A lysine on a helix of the target, a Lrp/AsnC family transcriptional regulator from Phenylobacterium aquaticum, stands out at this site because the starting binder, an 87-residue minibinder, surrounds it with acidic side chains. Every structure and binding effect described here comes from computation, not measurement.

Target sequence: MDETVEIRKIARLTAEYMISMVGLLTQSTGMDPTDILILNAVAAANVAHLLEDPEKVGVYWSKGMTIPFEARRPITSLAISESLGLPRETCRRRIKGLVAAGLLERMPGGLMAVQERADPVLMATTYAANAQLFRKLVRKLRKHGVEV

Starting binder: ETLLELYKRLKKKAKKELKRLRDNGDDDDDIEDVFNKIAYEMVLKLGQHDGFDEEFLFELVKALANADVDDPDDFFDSVESIVRRYS

Predicted starting complex, target first:
């Protein structure tokens, strides 16, 4: 398959997955997409060090759907702003609202995502739905001749 | 509204919507998107009904993860079995 054609197929099919996930999250939470993005960026950063070691991650996830709070590392608002390419002031204002809403927690070293304490049913259900949408993406990529 | 009454109401709504899409000749991909949304919403609402129950939620999430648009009755039967055990 022509590499240019493959790149376009990947771009379009992964965009369908991304749009589906954003729609699912906005509909289920009522949150603004920018706030969802910041919340998920903090959550991902909090466990990024654990994902470097698949054995370590497996130990935590076998104990439940949630990695223990003690194993996570906080992330600074500046790092989130740089990661997402958002203006520092915009990111700071959004984070303040997320902290007030009980979705982020401030601590020494930065921010922790705490949505799973606020709504564990929503989080667990969303993880399962994400897995289904990702599997659909893989099937469609294979149907269009993209090796995955 | 009891858990079982909620399940029956959501199942009835889900089957009606899926039948409508198939009778209209909608694309299989669109039907799968609707089924996935229906299954997600059903599991979410059932899991929230009586607050957080970890074992109940785990069973529902496992059913959702295995849901297949080509056999929607298998999904509904699995969810019904779970609901009756926890009712």
């Amino acid at each position: 398959m022509d590499e240019t054609v493959e790149i376009r197929k990947i771009a379009r099919l992964t965009a369908e997955y991304m749009i589906s996930m954003v729609g699912l999250l906005t509909q289920s939470t009522g949150m603004d997409p920018t706030d969802i993005l910041i919340l998920n960026a903090v959550a991902a950063a909090n466990v990024a060090h654990l994902l470097e070691d698949p054995e370590k991650v497996g130990v935590y996830w076998s104990k439940g759907m949630t990695i223990p709070f003690e194993a996570r590392r906080p992330i600074t608002s500046l790092a989130i702003s740089e990661s997402l390419g958002l203006p520092r002031e915009t990111c700071r204002r959004r984070i303040k609202g997320l902290v007030a809403a009980g979705l982020l927690e401030r601590m020494p070293g930065g921010l922790m995502a705490v949505q799973e304490r606020a709504d564990p049913v929503l989080m667990a259900t969303t993880y399962a739905a994400n897995a289904q949408l990702f599997r659909k993406l893989v099937r469609k990529l294979r149907k269009h001749g993209v090796e995955v | 509204e009891t858990l079982l009454e909620l399940y029956k109401r959501l199942k009835k709504k889900a089957k009606k919507e899926l039948k409508r899409l198939r009778d209209n000749g909608d694309d299989d991909d669109d039907i799968e998107d609707v089924f996935n949304k229906i299954a997600y919403e059903m599991v979410l609402k059932l899991g929230q009904h009586d607050g957080f129950d970890e074992e109940f939620l785990f069973e529902l999430v496992k059913a959702l993860a295995n849901a297949d648009v080509d056999d929607p009755d298998d999904f509904f039967d699995s969810v019904e079995s779970i609901v009756r055990r926890y009712s």

That lysine is the target's K136, met by D29, E32 and D33 of the binder's second helix. Further along this helix, Y40 lies among the target's L24, S28, T125, T126 and A129, and L44 rests against V121, L122 and T125. The binder's third helix runs past the target's A124, A128 and Q132. Each round makes its swaps in the current lead, the best design so far.

## Round 1: N36E

Here is the prediction for N36E: binding is up. The binder's N36 only grazes the target's L133. The longer glutamate lies against both L133 and K136 and forms a salt bridge with the lysine. The binder's E32 also gains a bridge to K136, while D29 loses one. Extra reach and a complementary charge may both help. N36E is carried forward.

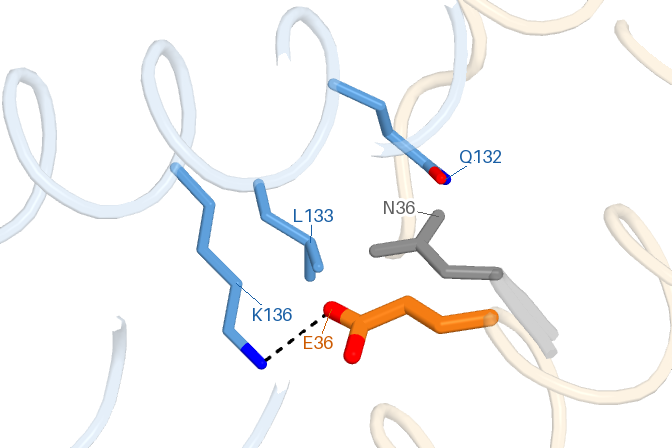
N36E beside the target's Q132, L133 and K136, with the old side chain gray, the new one orange and target residues blue. These views use one predicted model apiece and draw its polar contacts as dashes; some don't hold up in repeat predictions, and the text doesn't count them.

## Round 2: N66Y

N66Y is expected to leave the binder about as potent as the current lead. The binder's N66 hydrogen-bonds to the target's R135. Tyrosine keeps such a bond and adds contact with the arginine, but the neighboring A65 loses its backbone bond to R135. Gain and loss may cancel, and the swap is not kept.

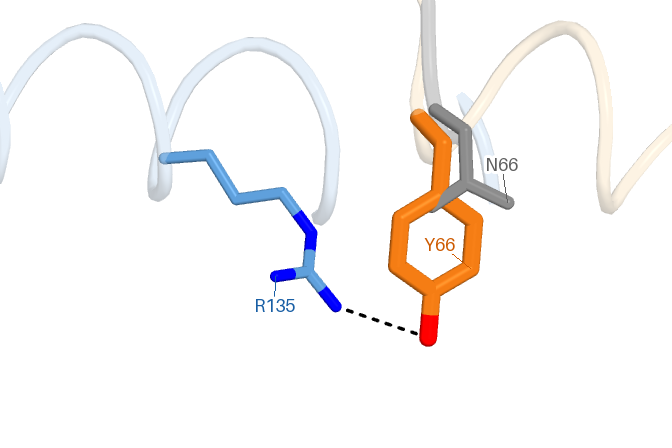
N66Y with the target's R135.

## Round 3: E36R/L44Q

If the binder is edited by E36R/L44Q, it is predicted to bind far less strongly. No reliable placement on the target emerges, so there are no new contacts to read. Arginine puts a positive charge where E36 pairs with the target's K136, and glutamine puts a polar group where L44 covers V121 and L122. Either could be responsible.

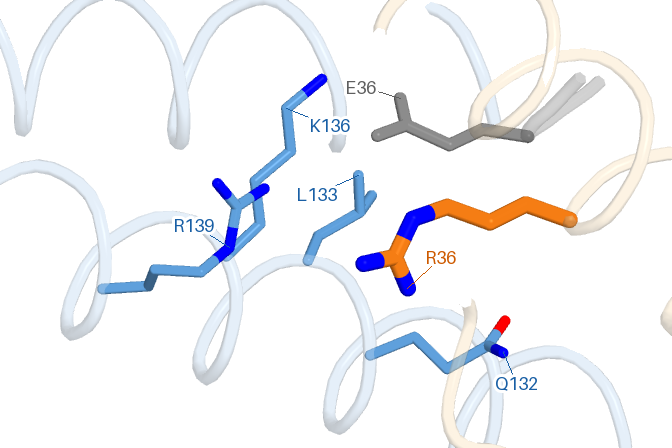
E36R near the target's Q132, L133, K136 and R139.

## Round 4: L44K

The L44K variant's computed affinity sinks far below that of the current lead. Again the binder's position is uncertain, this time after a single swap. Leucine suits the largely nonpolar surface of the target's V121, L122 and T125. Lysine would probably have to shed water from its charged tip there, with little to compensate.

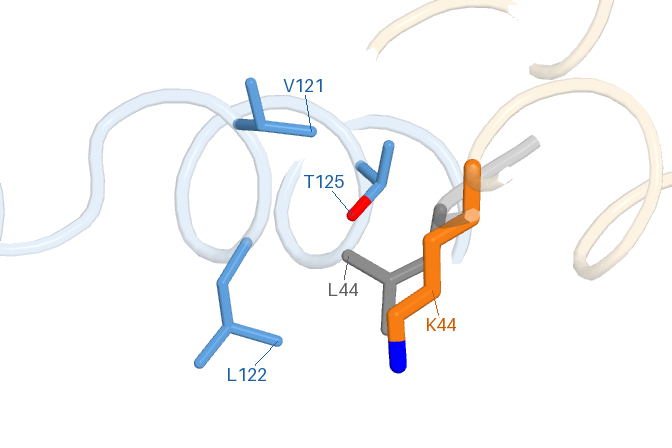
L44K near the target's V121, L122 and T125.

## Round 5: L44K/L57F

Should L44K/L57F be made, predicted recognition of the target deteriorates sharply. The binder's L57 normally touches the target's V121 and A124, but this variant has no trustworthy bound arrangement. Since L44K alone does similar damage, all we learn about phenylalanine at 57 is that it offers no rescue.

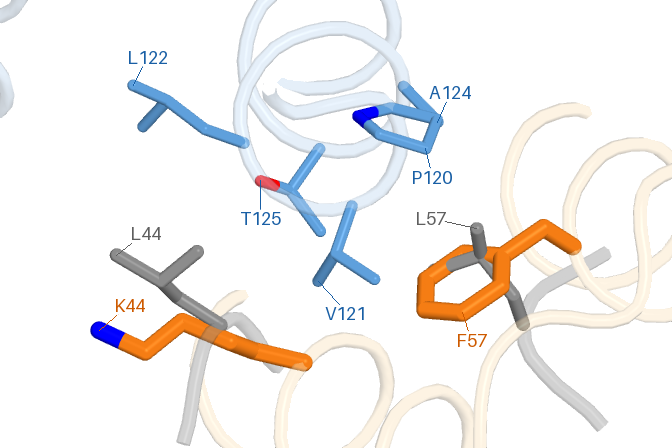
L44K/L57F near the target's P120, V121, L122, A124 and T125.

## Round 6: L64N

The prediction for L64N is that binding is far down. The binder's L64 sits against the target's T125, A128 and A129. Asparagine gives up that packing and hydrogen-bonds to Q132 through its side chain and backbone, while the binder's E36 and V61 also lose packing. Small residues like these alanines leave room for a nonpolar partner, and the new bonds apparently cannot pay for its loss.

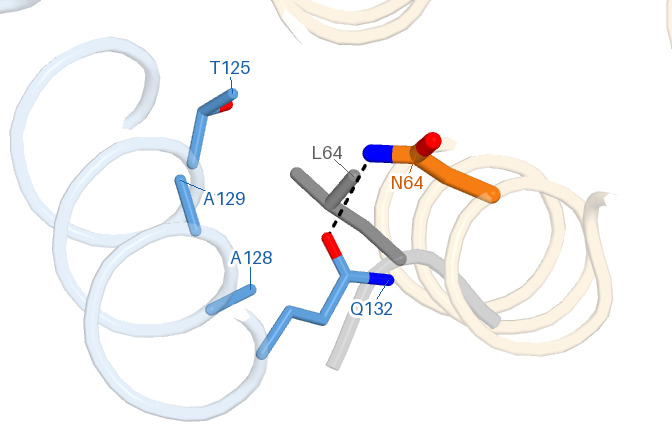
L64N with the target's T125, A128, A129 and Q132.

## Round 7: E36L

E36L is predicted to render the binder more potent than the current lead. Leucine abandons glutamate's contacts with the target's L133 and K136, salt bridge included, and settles against Q132. Elsewhere, the binder's E32 gains a bridge to R139, and D29 and L64 gain backbone bonds to K136 and Q132 respectively, although V61 and N66 lose contacts.

Position 36 evidently needs no charge. Perhaps reach is what helps in round 1, and leucine supplies it at a lower cost in displaced water. L36 is carried forward.

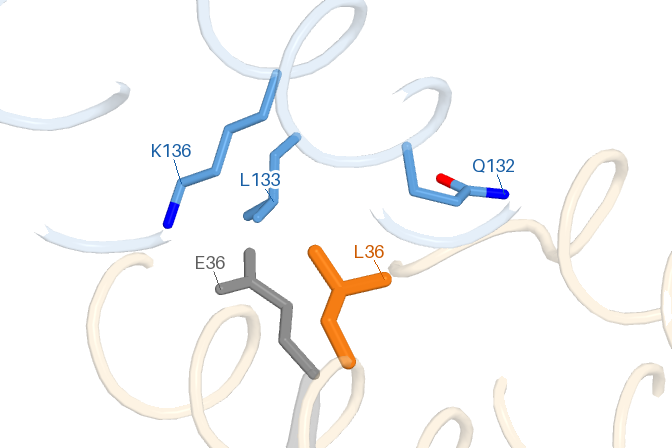
E36L with the target's Q132, L133 and K136.

## Round 8: G47A

With G47A, the binder is expected to bind about as strongly as before. Its G47 scarcely reaches the target's V121. Alanine's methyl group makes that contact, and the binder's F52 joins in. This extra cover on V121 seems to add little, so glycine stays.

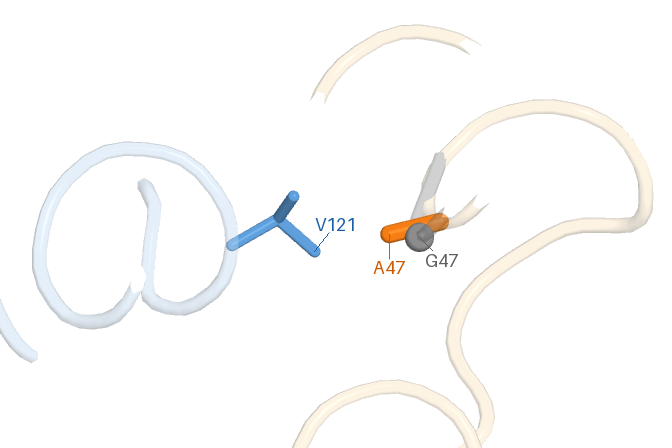
G47A with the target's V121.

## Round 9: Y40G

The Y40G variant's modelled affinity falls far below the current lead's. The binder's Y40 spans separate target helices, touching L24 and S28 on one and T125, T126 and A129 on the other, with hydrogen bonds to S28 and T126. Glycine leaves only a faint contact with T125. It probably empties the pocket, and its flexibility may also loosen the binder's helix.

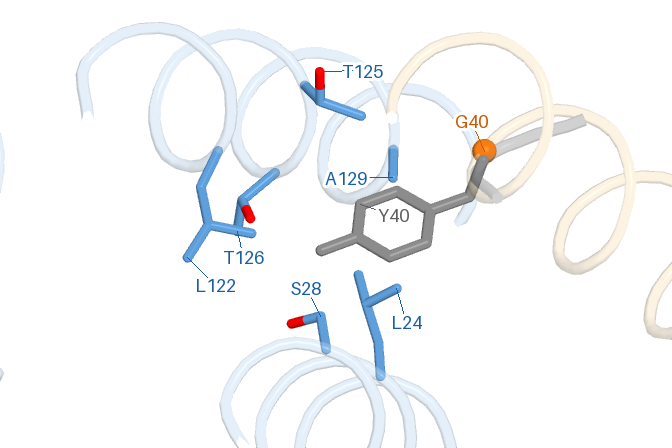
Y40G among the target's L24, S28, L122, T125, T126 and A129.

## Round 10: Y40I/A65E

Should Y40I/A65E be made, recognition is predicted to deteriorate. Of tyrosine's partners on the target, isoleucine keeps only A129. Glutamate at 65 preserves alanine's contact with A128 and its backbone bonds to Q132 and R135. The binder's K37 also loses its bond to Q27, and L64 its contact with A129. The contacts point toward Y40I, but the paired swaps cannot be separated.

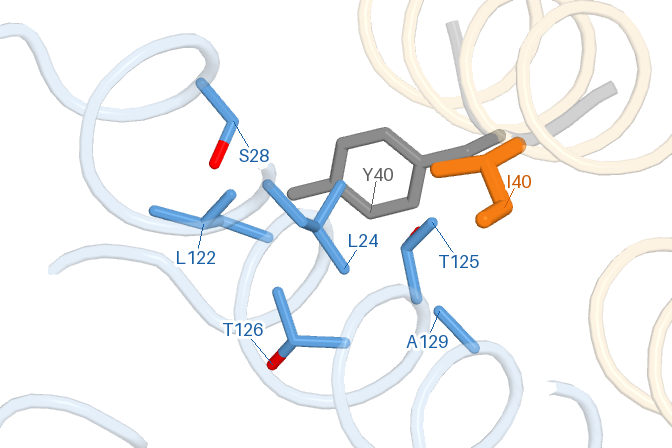
Y40I among the target's L24, S28, L122, T125, T126 and A129.

## Round 11: Y40W

Here is the computed call for Y40W: binding is sharply down. Tryptophan still touches the target's L24, S28, T125 and A129, but loses contact with T126 and makes neither of tyrosine's hydrogen bonds. A large aromatic ring is evidently not enough. The pocket seems to favor tyrosine's particular shape and the placement of its hydroxyl.

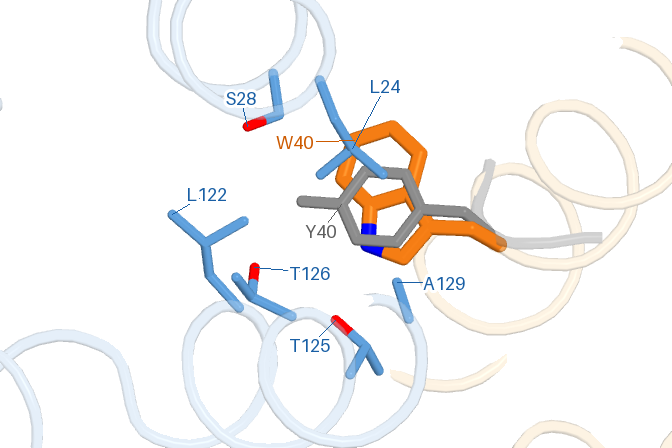
Y40W among the target's L24, S28, L122, T125, T126 and A129.

## Round 12: L36F

L36F is expected to make the binder far less potent than the current lead. Phenylalanine lies against the target's Q132 just as leucine does. Elsewhere, the binder's E32 gains contact with K136 and L64 loses contact with A129. These small shifts do not explain so large a drop, though the rigid ring may fit less well than the smaller leucine or flexible glutamate.

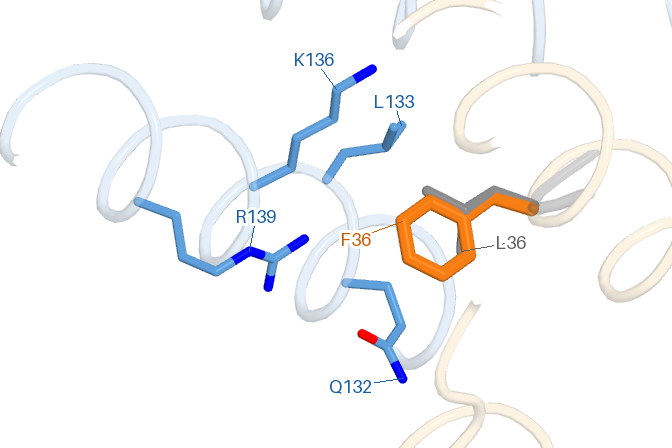
L36F near the target's Q132, L133, K136 and R139.

## Round 13: K37V/L64I

If K37V/L64I is introduced, the modelled binder holds the target much less strongly. Valine cannot replace K37's hydrogen bond to the target's Q27 and only brushes that residue. Isoleucine at 64 keeps the contact with A128 and the backbone bond to Q132, but loses A129. Both new residues branch close to the backbone, which helices tend to disfavor, and neither can be blamed alone.

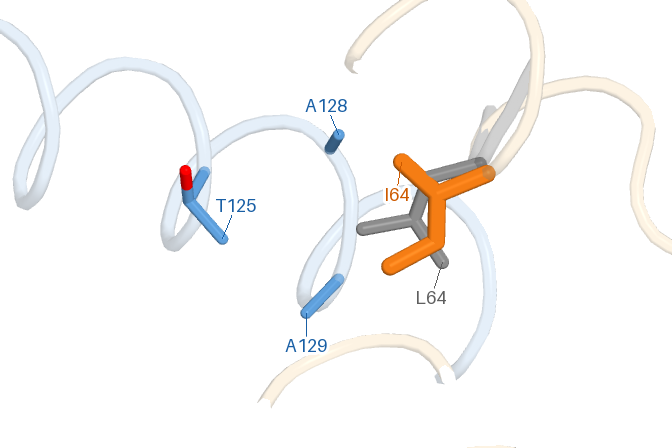
L64I with the target's T125, A128 and A129.

## Round 14: Y40T

The Y40T variant's predicted affinity drops below the current lead's. Threonine touches the target's L24 and A129, but its hydroxyl is probably too near the backbone to reach tyrosine's partners, S28 and T126. The contacts do not explain why this costs less than tryptophan, which retains more of the packing.

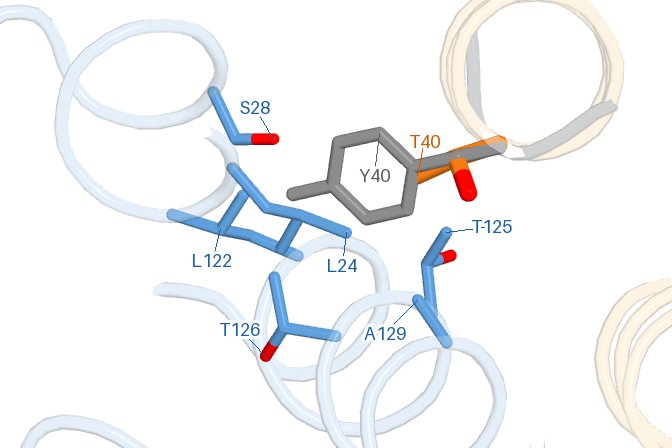
Y40T among the target's L24, S28, L122, T125, T126 and A129.

## Round 15: Q48R/A65S

Should Q48R/A65S be made, predicted recognition improves. Arginine keeps glutamine's contact with the target's V121 and adds a salt bridge to D119, in a loop at the edge of the site. Serine at 65 keeps the backbone bond to Q132 but gives up A128 and R135. The binder's L36 and E32 gain contact with L133 and K136 respectively, while L64 loses A129.

The new charge pair is a plausible cause, but neither swap is tested alone. Both are carried forward.

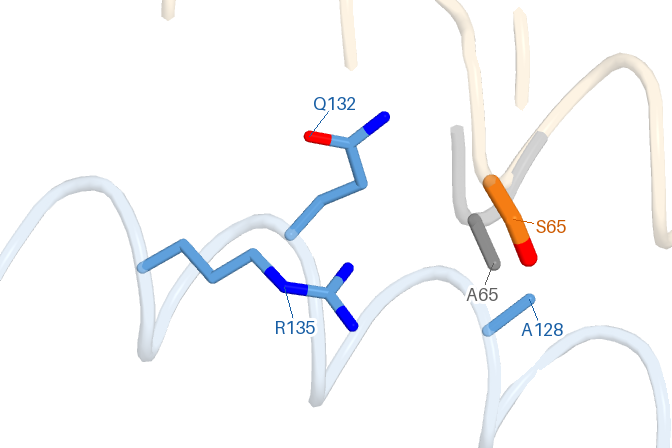
A65S near the target's A128, Q132 and R135.

## Round 16: Y7F/G47S

The prediction for Y7F/G47S is that binding is essentially flat. Position 7, in the binder's first helix, makes no consistent target contact with either ring. Serine at 47 reaches the target's V121, as alanine does in round 8. The binder's F52 gains contact with V121 and L44 with T125, while R48 loses V121. The contacts seem merely reshuffled, and neither swap is kept.

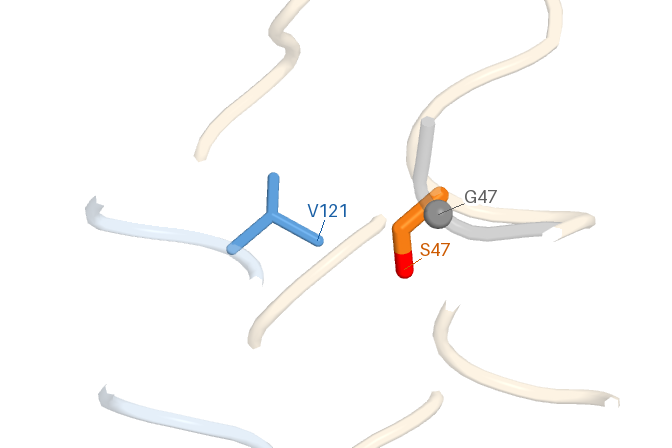
G47S with the target's V121.

## Round 17: L36E/Y40Q

L36E/Y40Q is predicted to leave the binder far less potent than the current lead. Glutamate at 36 restores the salt bridge to the target's K136 and touches Q132, but loses L133. Glutamine at 40 keeps L24 and A129, yet bonds to Q132 instead of S28 and T126. The binder's D29 and K37 also lose contacts. Round 7 favors leucine over glutamate, so both swaps may contribute.

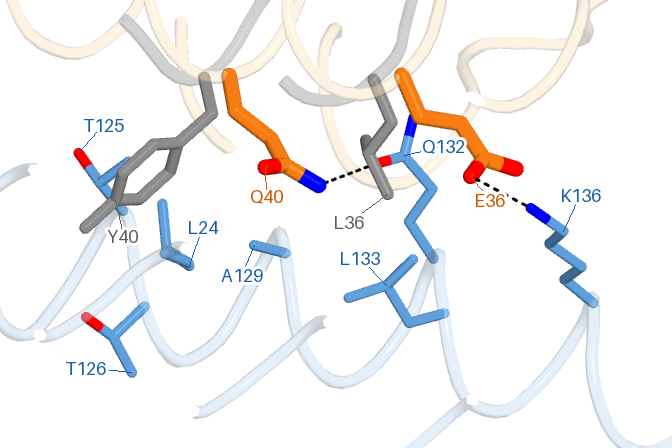
L36E/Y40Q with the target's L24, T125, T126, A129, Q132, L133 and K136.

## Round 18: Y40Q

If the binder is edited by Y40Q alone, it is expected to bind far less strongly. Glutamine touches the target's L24, T125 and A129 and hydrogen-bonds to T125 and T126, but misses S28. The binder's K37 again loses its bond to Q27. This swap is thus enough for a drop like that of round 17. Hydrogen bonds from a flexible side chain apparently cannot substitute for tyrosine's ring and hydroxyl together.

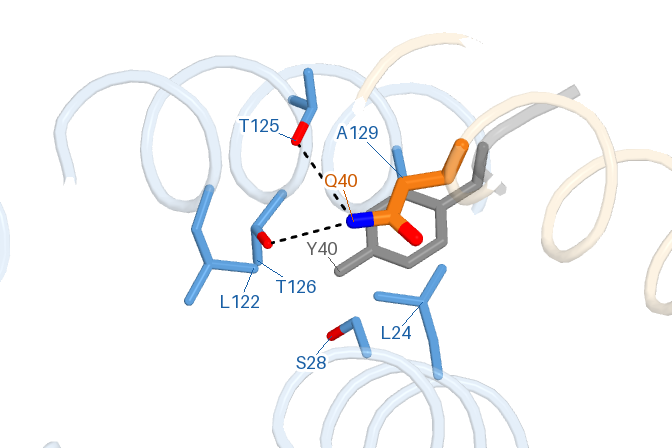
Y40Q among the target's L24, S28, L122, T125, T126 and A129.

## What the target wants

The best design overall is the round 15 lead, which differs from the start by N36L/Q48R/A65S. It is predicted to bind far better than the starting design, and its modelled interface is a confident one.

Final binder: ETLLELYKRLKKKAKKELKRLRDNGDDDDDIEDVFLKIAYEMVLKLGRHDGFDEEFLFELVKALSNADVDDPDDFFDSVESIVRRYS

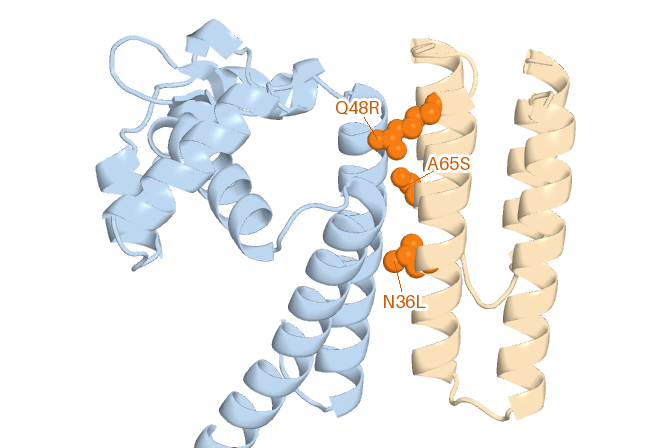
The whole final complex, with the target pale blue, the binder pale orange and the side chains that differ from the start as orange spheres.

The predictions favor tyrosine at binder position 40, filling the space between the target's L24 and A129 and bonding to S28 and T126. They favor leucine at 44 over the target's V121 and L122, and at 64 against A128. At 36, beside the target's Q132 and L133, leucine does better than glutamate, which does better than asparagine.

Around this core, the favored design uses complementary charges. Its D29, E32 and D33 face the target's K136, R139 and K140, though they are never varied. Its K37 bonds to Q27, and its R48 pairs with D119, a gain shared with S65. The swaps tried at binder positions 7, 47 and 66 make little predicted difference.

The predictions argue against replacing the binder's Y40, even with another aromatic residue, against lysine at 44 or asparagine at 64, and against phenylalanine at 36. Above all, they disfavor trading well-fitted packing in the core for extra hydrogen bonds.